The target is an ImmA/IrrE family metallo-endopeptidase, possibly a single domain of it.

Target sequence: MAKDWVLKEANKLIDKYKFSTPYELIEELGINLQWFDLGTNIMGYNTENNRIPTIVLNTRMDDRAATSVAYHELGHYKCHKGINTNFFTRNSLKHMQMGYESEANLFMFKLLFKDKLNITDSNKYKMLDYYSLPHWMAVYFDKI

Starting nanobody, numbered sequentially along the chain: EVQLVESGGGLVQAGGSLRLSCVASGITISNDLMAWYRQPPGNERDWVATIIDGFTFYADSVKGRFTVSRDNAKNTLYLQMNSLEPEDTATYYCWDLNSQIWGQGTLVTVSS

Here is the predicted structure of the unmutated complex.
Amino acid sequence: MAKDWVLKEANKLIDKYKFSTPYELIEELGINLQWFDLGTNIMGYNTENNRIPTIVLNTRMDDRAATSVAYHELGHYKCHKGINTNFFTRNSLKHMQMGYESEANLFMFKLLFKDKLNITDSNKYKMLDYYSLPHWMAVYFDKI
Amino acid sequence: EVQLVESGGGLVQAGGSLRLSCVASGITISNDLMAWYRQPPGNERDWVATIIDGFTFYADSVKGRFTVSRDNAKNTLYLQMNSLEPEDTATYYCWDLNSQIWGQGTLVTVSS
């Protein structure tokens, strides 16, 4: 089944907002952004404090990995409100995930690569390496 | 007023065990991301263990020896520390992500 509704949600943000980083988009959406050392396993976390949606990102990540995780957490915020999938782990980067994680990954790819026009077999893995994404995620390039 | 109060620290010989408690008041900690951190003498505070939604995560240095758990009825976070080593000597702090609150810390000293 196509994930048309996930891409539709991502496209709404692309059409409505001007952003080149997830942090600009987080600000536009009124989401509180926090950074904290979450240890070695949890890379990002969605929560709500006093009805204010909050994304917490792990200070252990470099900037490129943090960009990917932030868009992934935005996917959960937009697509999975009220569902118990509120955090991104190291295992999400190592192993294929199903269901809600796959939807958040598709959302992430749509936003992360919104301005890239020439993804080819010769450069797609280099682009994944740049964002610290595992190579099995190359399947998402075919779906955006 | 929101507080987290750690207890259960003390002096123990290497190979021994301690159970730390962190009692929360003014908030309900059920299902929050909660964690233990420790600060060895003269060093920075470092992550030890996390619990969220029944999932637990541990730093490599304590994996297999420490167990984090939560009793929602008592509004209390626990850290069971087994096979203690002198390198585990530190002040241990509990932390609640949603409230951004730290406890005051409890000192654990492991003698050889």
């Amino acid at each position: 089944m196509a994930k048309d509704w996930v891409l539709k949600e991502a496209n709404k943000l692309i059409d409505k907002y001007k952003f080149s980083t997830p942090y600009e988009l987080i600000e536009e959406l009124g989401i509180n952004l926090q950074w904290f050392d979450l240890g070695t396993n949890i890379m990002g976390y969605n929560t709500e404090n006093n009805r204010i949606p909050t994304i917490v990102l792990n200070t252990r990540m470099d900037d490129r990995a943090a960009t990917s995780v932030a868009y992934h957490e935005l996917g959960h915020y937009k697509c999975h409100k009220g569902i118990n999938t509120n955090f991104f782990t190291r295992n999400s980067l190592k192993h294929m995930q199903m269901g809600y994680e796959s939807e958040a990954n598709l959302f992430m790819f749509k936003l992360l690569f919104k301005d890239k026009l020439n993804i080819t077999d010769s450069n797609k893995y280099k682009m994944l390496d740049y964002y610290s994404l595992p190579h099995w995620m190359a399947v998402y390039f075919d779906k955006i | 007023e929101v507080q987290l109060v750690e207890s259960g620290g003390g002096l123990v010989q290497a190979g021994g065990s301690l159970r730390l408690s962190c009692v929360a008041s003014g908030i309900t900690i059920s299902n929050d991301l909660m964690a233990w951190y420790r600060q060895p003498p003269g060093n920075e505070r470092d992550w030890v263990a996390t619990i969220i939604d029944g999932f637990t995560f541990y730093a490599d240095s304590v994996k297999g020896r420490f167990t984090v758990s939560r009793d929602n009825a008592k509004n209390t976070l626990y850290l069971q520390m087994n096979s203690l080593e002198p390198e585990d000597t530190a002040t241990y702090y509990c932390w609640d992500l949603n409230s951004q609150i730290w406890g005051q810390g409890t000192l654990v000293t492991v003698s050889s």

All structures and effects on binding here are computed estimates that have not been tested by experiment.

Problem: The starting nanobody is the current lead. How does a candidate with I52Q in CDR2 and L97K in CDR3 compare?

Solution: It is a far poorer predicted binder. In the lead, Ile52 rests against the target's Tyr45 and Phe87, and Leu97 against its Tyr45, Thr47 and Val56. The candidate cannot be placed reliably on the target. Polar and charged groups probably suit this largely hydrophobic surface badly, though neither mutation can be singled out.

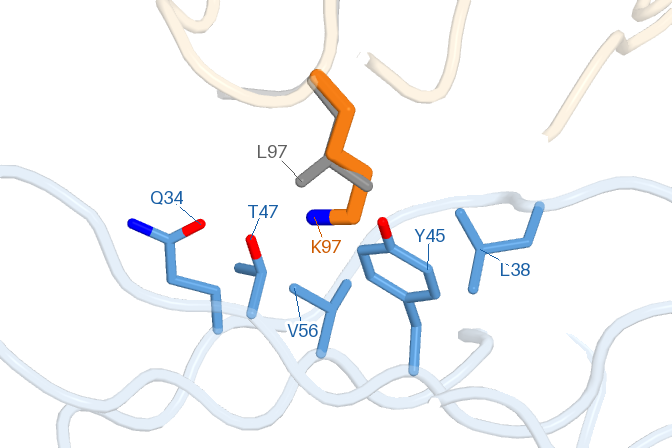
L97K is overlaid on the lead's pose near Tyr45, Thr47 and Val56, with the old side chain gray, the new one orange and target residues blue. Only one of the repeated predictions is pictured each time, with dashes for its possible hydrogen bonds; the text goes by what most predictions agree on, which may be fewer bonds.

Problem: What does L97W do to the current lead?

Solution: It is predicted to impair binding severely. Leucine's fit against the target's Tyr45, Thr47 and Val56 gives way to an uncertain binding mode. Tryptophan is also hydrophobic, so its bulk and rigid shape are the likelier difficulty.

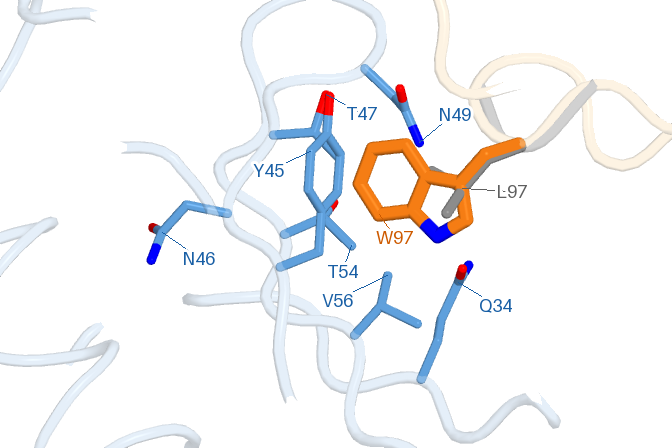
L97W is overlaid near the target's Tyr45, Thr47 and Val56.

Problem: How does the CDR3 mutation N98H fare?

Solution: It is computed to be favorable, and the candidate becomes the current lead. Asn98 hydrogen-bonds to the target's Thr47, whereas His98 only grazes its Glu48, Asn49 and Asn50. The benefit may be indirect: the binder's Asp32, in CDR1, now lies against Tyr45 and hydrogen-bonds to both Tyr45 and Thr47.

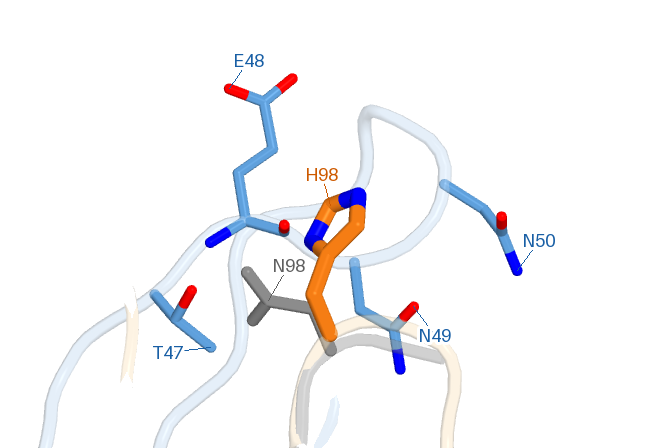
N98H is shown with the target's Thr47, Glu48, Asn49 and Asn50.

Problem: What happens with D32S in CDR1 and F57V in CDR2?

Solution: Together they are predicted to impair binding greatly. In the lead, Asp32 bonds to the target's Tyr45 and Thr47, while Phe57 covers its Asn41, Ile42, Phe87 and Thr89. No dependable complex emerges for the candidate. Both replacements are shorter, and either may fail to reach these partners.

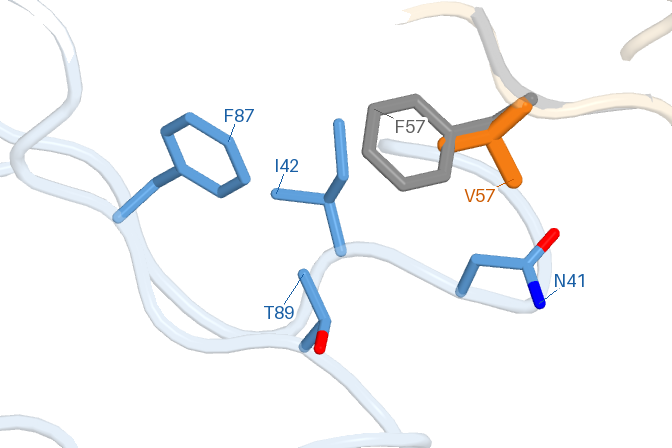
F57V is overlaid near the target's Asn41, Ile42, Phe87 and Thr89.

Problem: Consider F55E with F57E, both in CDR2. How does this candidate compare?

Solution: It is a much poorer predicted binder. The lead's Phe55 lies against the target's Thr85 and Phe87, and its Phe57 also meets Phe87. With glutamates in their place, the docking is unresolved. Trading both rings for negative charges plausibly removes too much nonpolar contact, but their separate effects are unknown.

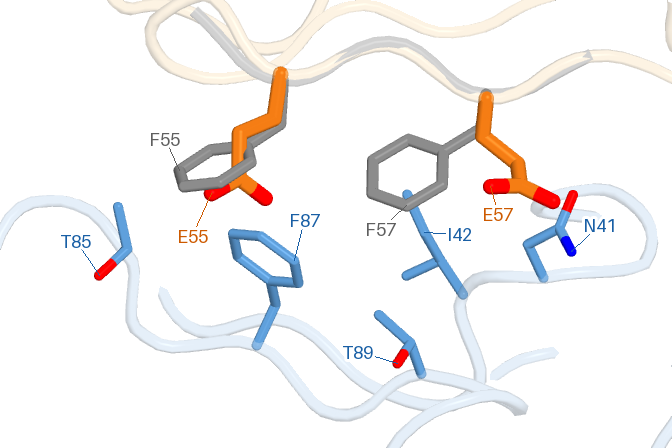
F55E and F57E are overlaid near the target's Ile42, Thr85 and Phe87.

Problem: What follows from combining L33P in CDR1 with F55E?

Solution: The result is a far better predicted binder, and both mutations enter the current lead. The nanobody shifts on the target. Leu33 rested on the target's Tyr45, but Pro33 sits against Phe87, while Glu55 gives up phenylalanine's packing for a hydrogen bond to the target's Asn91.

The binder's Asp32 loses its contacts with Tyr45 and Thr47. In exchange, its Trp95 reaches the target's Leu38, and its Leu97 gains contact with Phe87 and a backbone hydrogen bond to Tyr45. Compact, rigid proline may permit this new seating and glutamate may secure it, although this candidate cannot divide the credit.

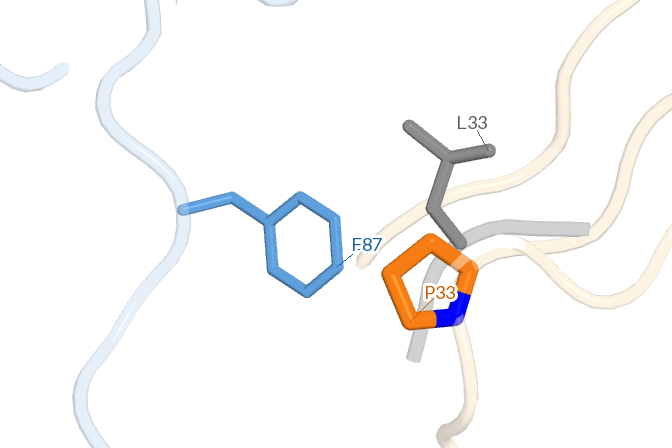
L33P is shown beside the target's Phe87, with the old binder superposed.

Problem: How do T50V in CDR2 and L97M affect the current lead?

Solution: The pair is computed to be highly unfavorable. The lead's Thr50 only brushes the target's Leu38 and Ile42, whereas Leu97 fits against Tyr45 and Phe87. The candidate has no trustworthy placement. Flexible methionine may fill leucine's space poorly, but the loss of threonine's hydroxyl could also matter.

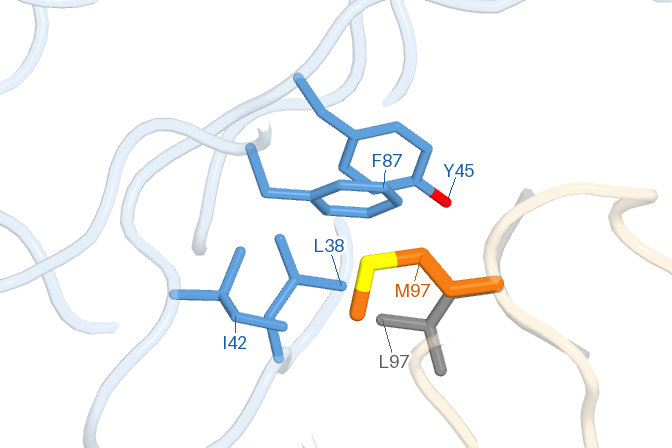
L97M is overlaid near the target's Leu38, Ile42, Tyr45 and Phe87.

Problem: What is the effect of P33A together with F57Y?

Solution: Binding is predicted to be badly impaired. The lead sets Pro33 against the target's Phe87 and Phe57 against its Asn41, but the candidate's position is uncertain. Alanine lacks proline's ring and backbone constraint, and tyrosine adds a hydroxyl that needs room. Either could be responsible.

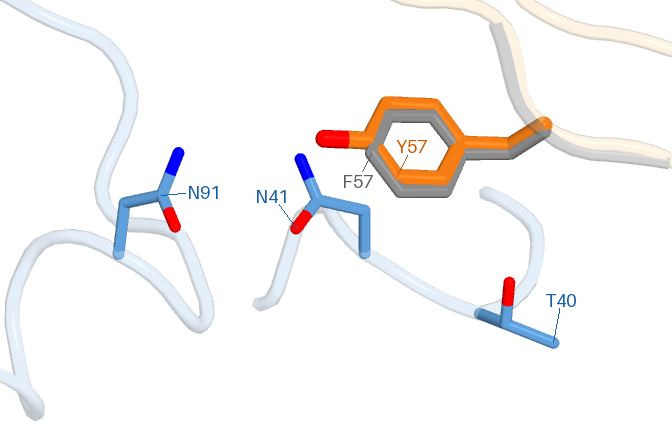
F57Y is overlaid near the target's Thr40, Asn41 and Asn91.

Problem: How does F57M fare by itself?

Solution: This candidate is a far poorer predicted binder. Phe57 lies against the target's Asn41, and with methionine no reliable arrangement is found. A flat ring can stack on asparagine's amide in a way a flexible chain cannot, so hydrophobicity alone appears insufficient here.

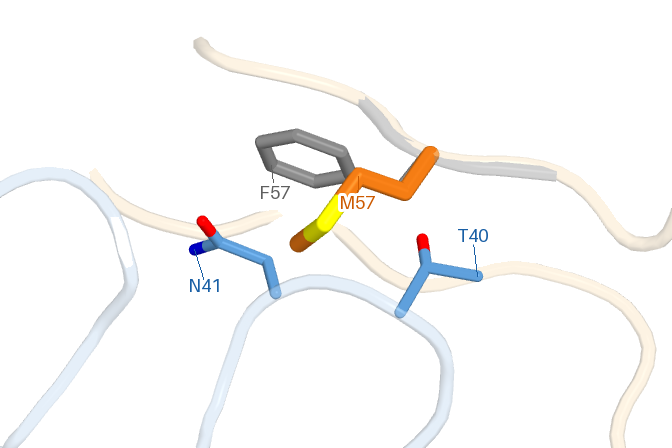
F57M is overlaid near the target's Thr40 and Asn41.

Problem: A candidate carries L97Q and Q100I in CDR3. How does it compare?

Solution: The combination is computed to be strongly unfavorable. In the lead, Leu97 meets the target's aromatic Tyr45 and Phe87, while Gln100 rests on Thr47 and hydrogen-bonds to Gln34, Tyr45 and Asn49. The candidate's binding mode is unclear. Both sites look mismatched, with an amide facing aromatic rings and a hydrocarbon facing polar partners.

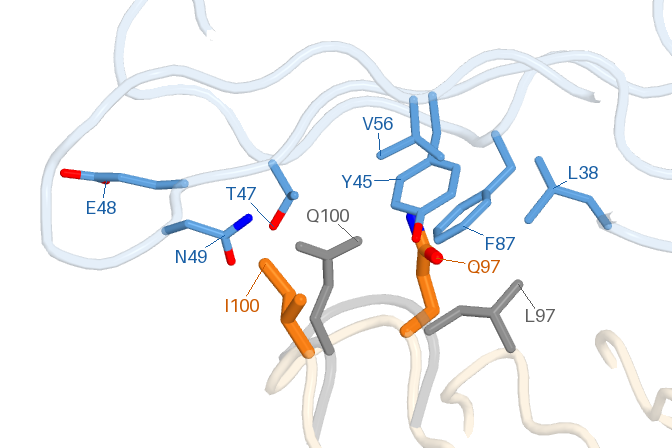
L97Q and Q100I are overlaid near the target's Tyr45, Thr47, Asn49 and Phe87.

Problem: What do D53G in CDR2 and S99T in CDR3 do?

Solution: They are predicted to improve binding, and both are carried into the current lead. Neither Asp53 nor Gly53 touches the target consistently. Ser99 has no lasting contact either, and Thr99 merely skims the target's Asn49. The contacts do not explain the gain, which might come from altered loop conformations.

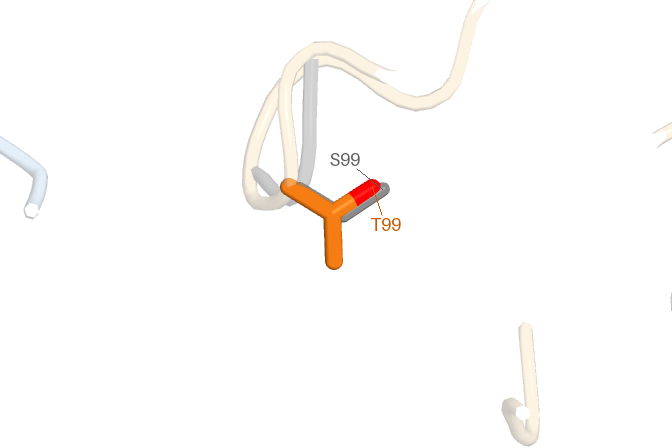
S99T is shown, with no target residue near enough to draw.

Problem: What happens when the current lead receives P33M?

Solution: A much poorer predicted binder results. Whereas Pro33 meets the target's Phe87, Met33 lies against Leu38 and Tyr45, and the nanobody shifts. Its Asp32 regains the contacts with Tyr45 and Thr47, but its Glu55 loses the target's Asn91, Trp95 loses Leu38 and Trp47 loses Thr40. The longer side chain seems to push the binder toward its earlier seating.

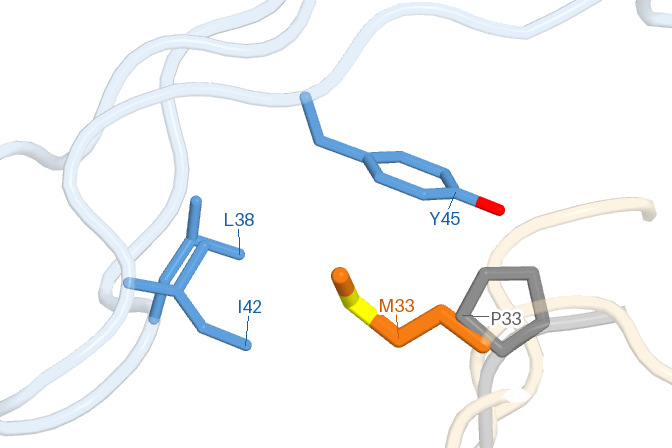
P33M is shown near the target's Leu38, Ile42 and Tyr45, with the old binder superposed.

Problem: How does a candidate with I52V and Q100S fare?

Solution: These mutations are predicted to impair binding substantially. Ile52 fits against the target's Ile42 and Phe87, but Val52 only just reaches Asn41 and Ile42. Ser100 trades glutamine's hydrogen bonds for faint contact with the target's Tyr45, Thr47 and Asn49. Shortening apparently loosens both sites, with the share of each unknown.

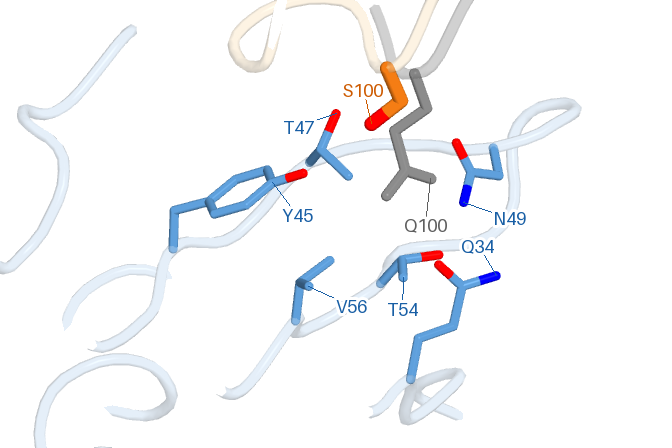
Q100S is shown with the target's Gln34, Tyr45, Thr47 and Asn49.

Problem: What is the effect of T50N?

Solution: It is computed to be very unfavorable. Thr50 sits at the edge of contact with the target's Leu38 and Ile42. The candidate docks differently, with Asn50 against the target's Leu117 and hydrogen-bonded to the backbone of Asn118. Asparagine's larger, more polar group may fit poorly in the original location, so even a lightly contacting position can be constrained.

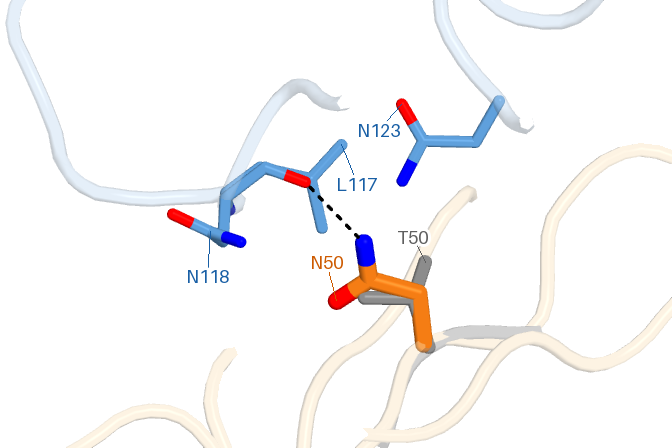
T50N is shown near the target's Leu117, Asn118 and Asn123, with the old binder superposed.

Problem: How does Q100S alone compare with the current lead?

Solution: It gives a far poorer predicted binder. Gln100 hydrogen-bonds to the target's Gln34, Tyr45 and Asn49, whereas Ser100 scarcely reaches Tyr45 and Asn49. Serine is polar but evidently too short to span these partners. This mutation thus suffices for a large predicted loss, leaving the effect of I52V undetermined.

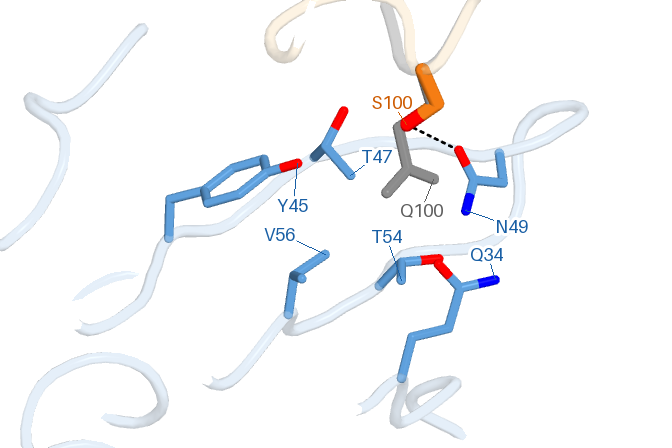
Q100S is drawn beside the target's Gln34, Tyr45, Thr47 and Asn49.

Problem: What follows from L97V with H98E?

Solution: The pair is predicted to impair binding sharply. The lead's Leu97 and His98 make backbone hydrogen bonds to the target's Tyr45 and Thr47, respectively, and the candidate yields no convincing complex. Valine may fall short of leucine's packing against Tyr45 and Phe87, or glutamate may be disfavored near the target's Glu48.

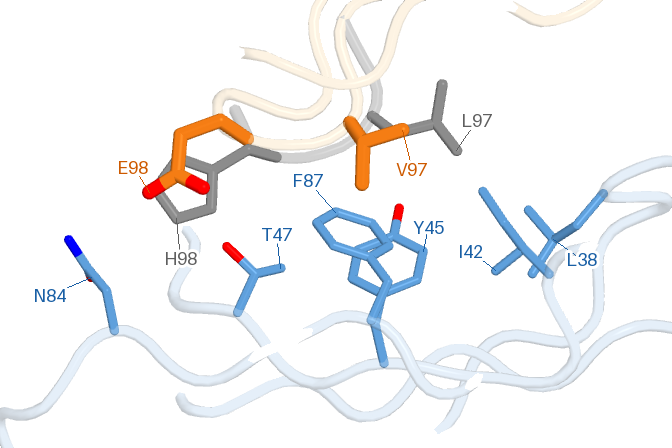
L97V and H98E are overlaid near the target's Tyr45, Thr47 and Phe87.

Problem: What does E55F do to the current lead?

Solution: It is computed to be strongly unfavorable. Glu55 hydrogen-bonds to the target's Asn91, while Phe55 finds no persistent partner. With Pro33 still present, this isolates a contribution from glutamate, probably through a carboxylate that can accept a hydrogen bond from the asparagine amide.

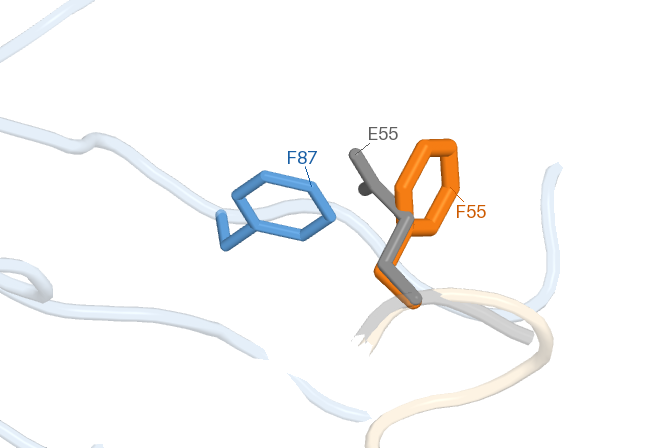
E55F is shown near the target's Phe87, with the old binder superposed.

Problem: How do P33L and E55F fare together?

Solution: The candidate is a far poorer predicted binder. The nanobody shifts, with Leu33 returning to the target's Tyr45 and Phe55 to its Phe87, and the bond to Asn91 is gone. The binder's Asp32 recovers Tyr45 and Thr47, but its Trp95 loses Leu38, and its Leu97 loses Phe87 and the backbone bond to Tyr45. Restoring the original residues largely undoes the earlier rearrangement, suggesting that these positions govern how the nanobody sits.

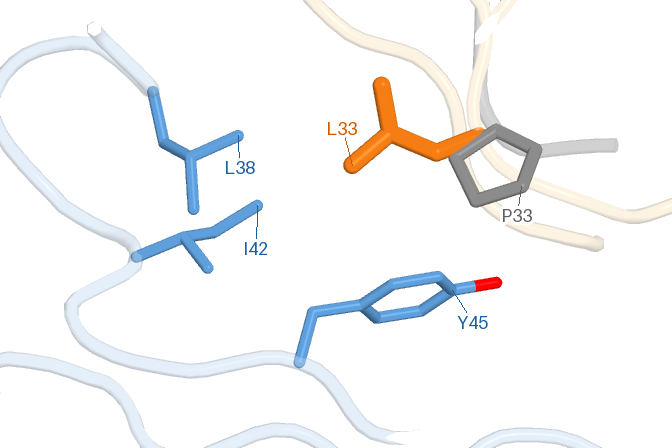
P33L is shown near the target's Leu38, Ile42 and Tyr45, with the old binder superposed.

The best design overall carries L33P, D53G, F55E, N98H and S99T. It is a far better predicted binder than the starting nanobody, and its interface is modeled with confidence.

Final sequence: EVQLVESGGGLVQAGGSLRLSCVASGITISNDPMAWYRQPPGNERDWVATIIGGETFYADSVKGRFTVSRDNAKNTLYLQMNSLEPEDTATYYCWDLHTQIWGQGTLVTVSS

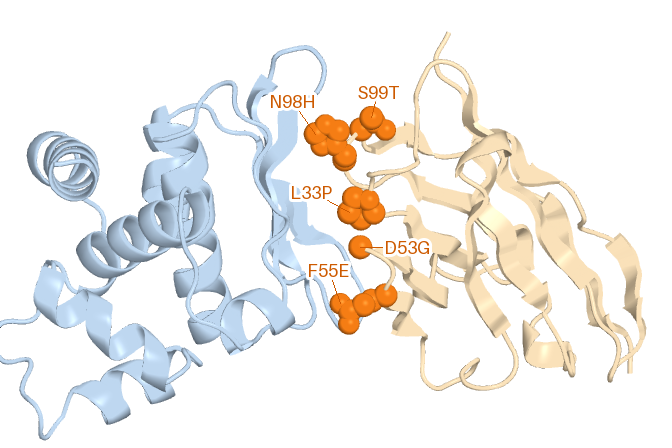
The final complex shows the target in pale blue, the binder in pale orange and the side chains that differ from the start as orange spheres.

The predictions favor a closely fitted hydrophobic center, with the binder's compact Pro33 and aliphatic Ile52 and Leu97 around the target's Phe87, and Leu97 also against Tyr45. The binder's aromatic Phe57 covers the target's Asn41. Its Tyr37, Trp95 and Trp102 meet Phe36, and its Trp47 meets Gly39 and Thr40, although these four binder positions were never varied.

Around that center, the predictions favor polar side chains with enough reach: Glu55 for the target's Asn91, and Gln100 for its Gln34, Tyr45 and Asn49. Backbone hydrogen bonds from Leu97 and His98 hold CDR3 against the target's Tyr45 and Thr47. They disfavor methionine at binder positions 33 and 57, asparagine at 50, phenylalanine at 55 alongside Pro33, tryptophan at 97 and serine at 100. Every other replacement of Leu97 also accompanies a large predicted loss, though always with a second mutation, so leucine remains the best-supported choice there.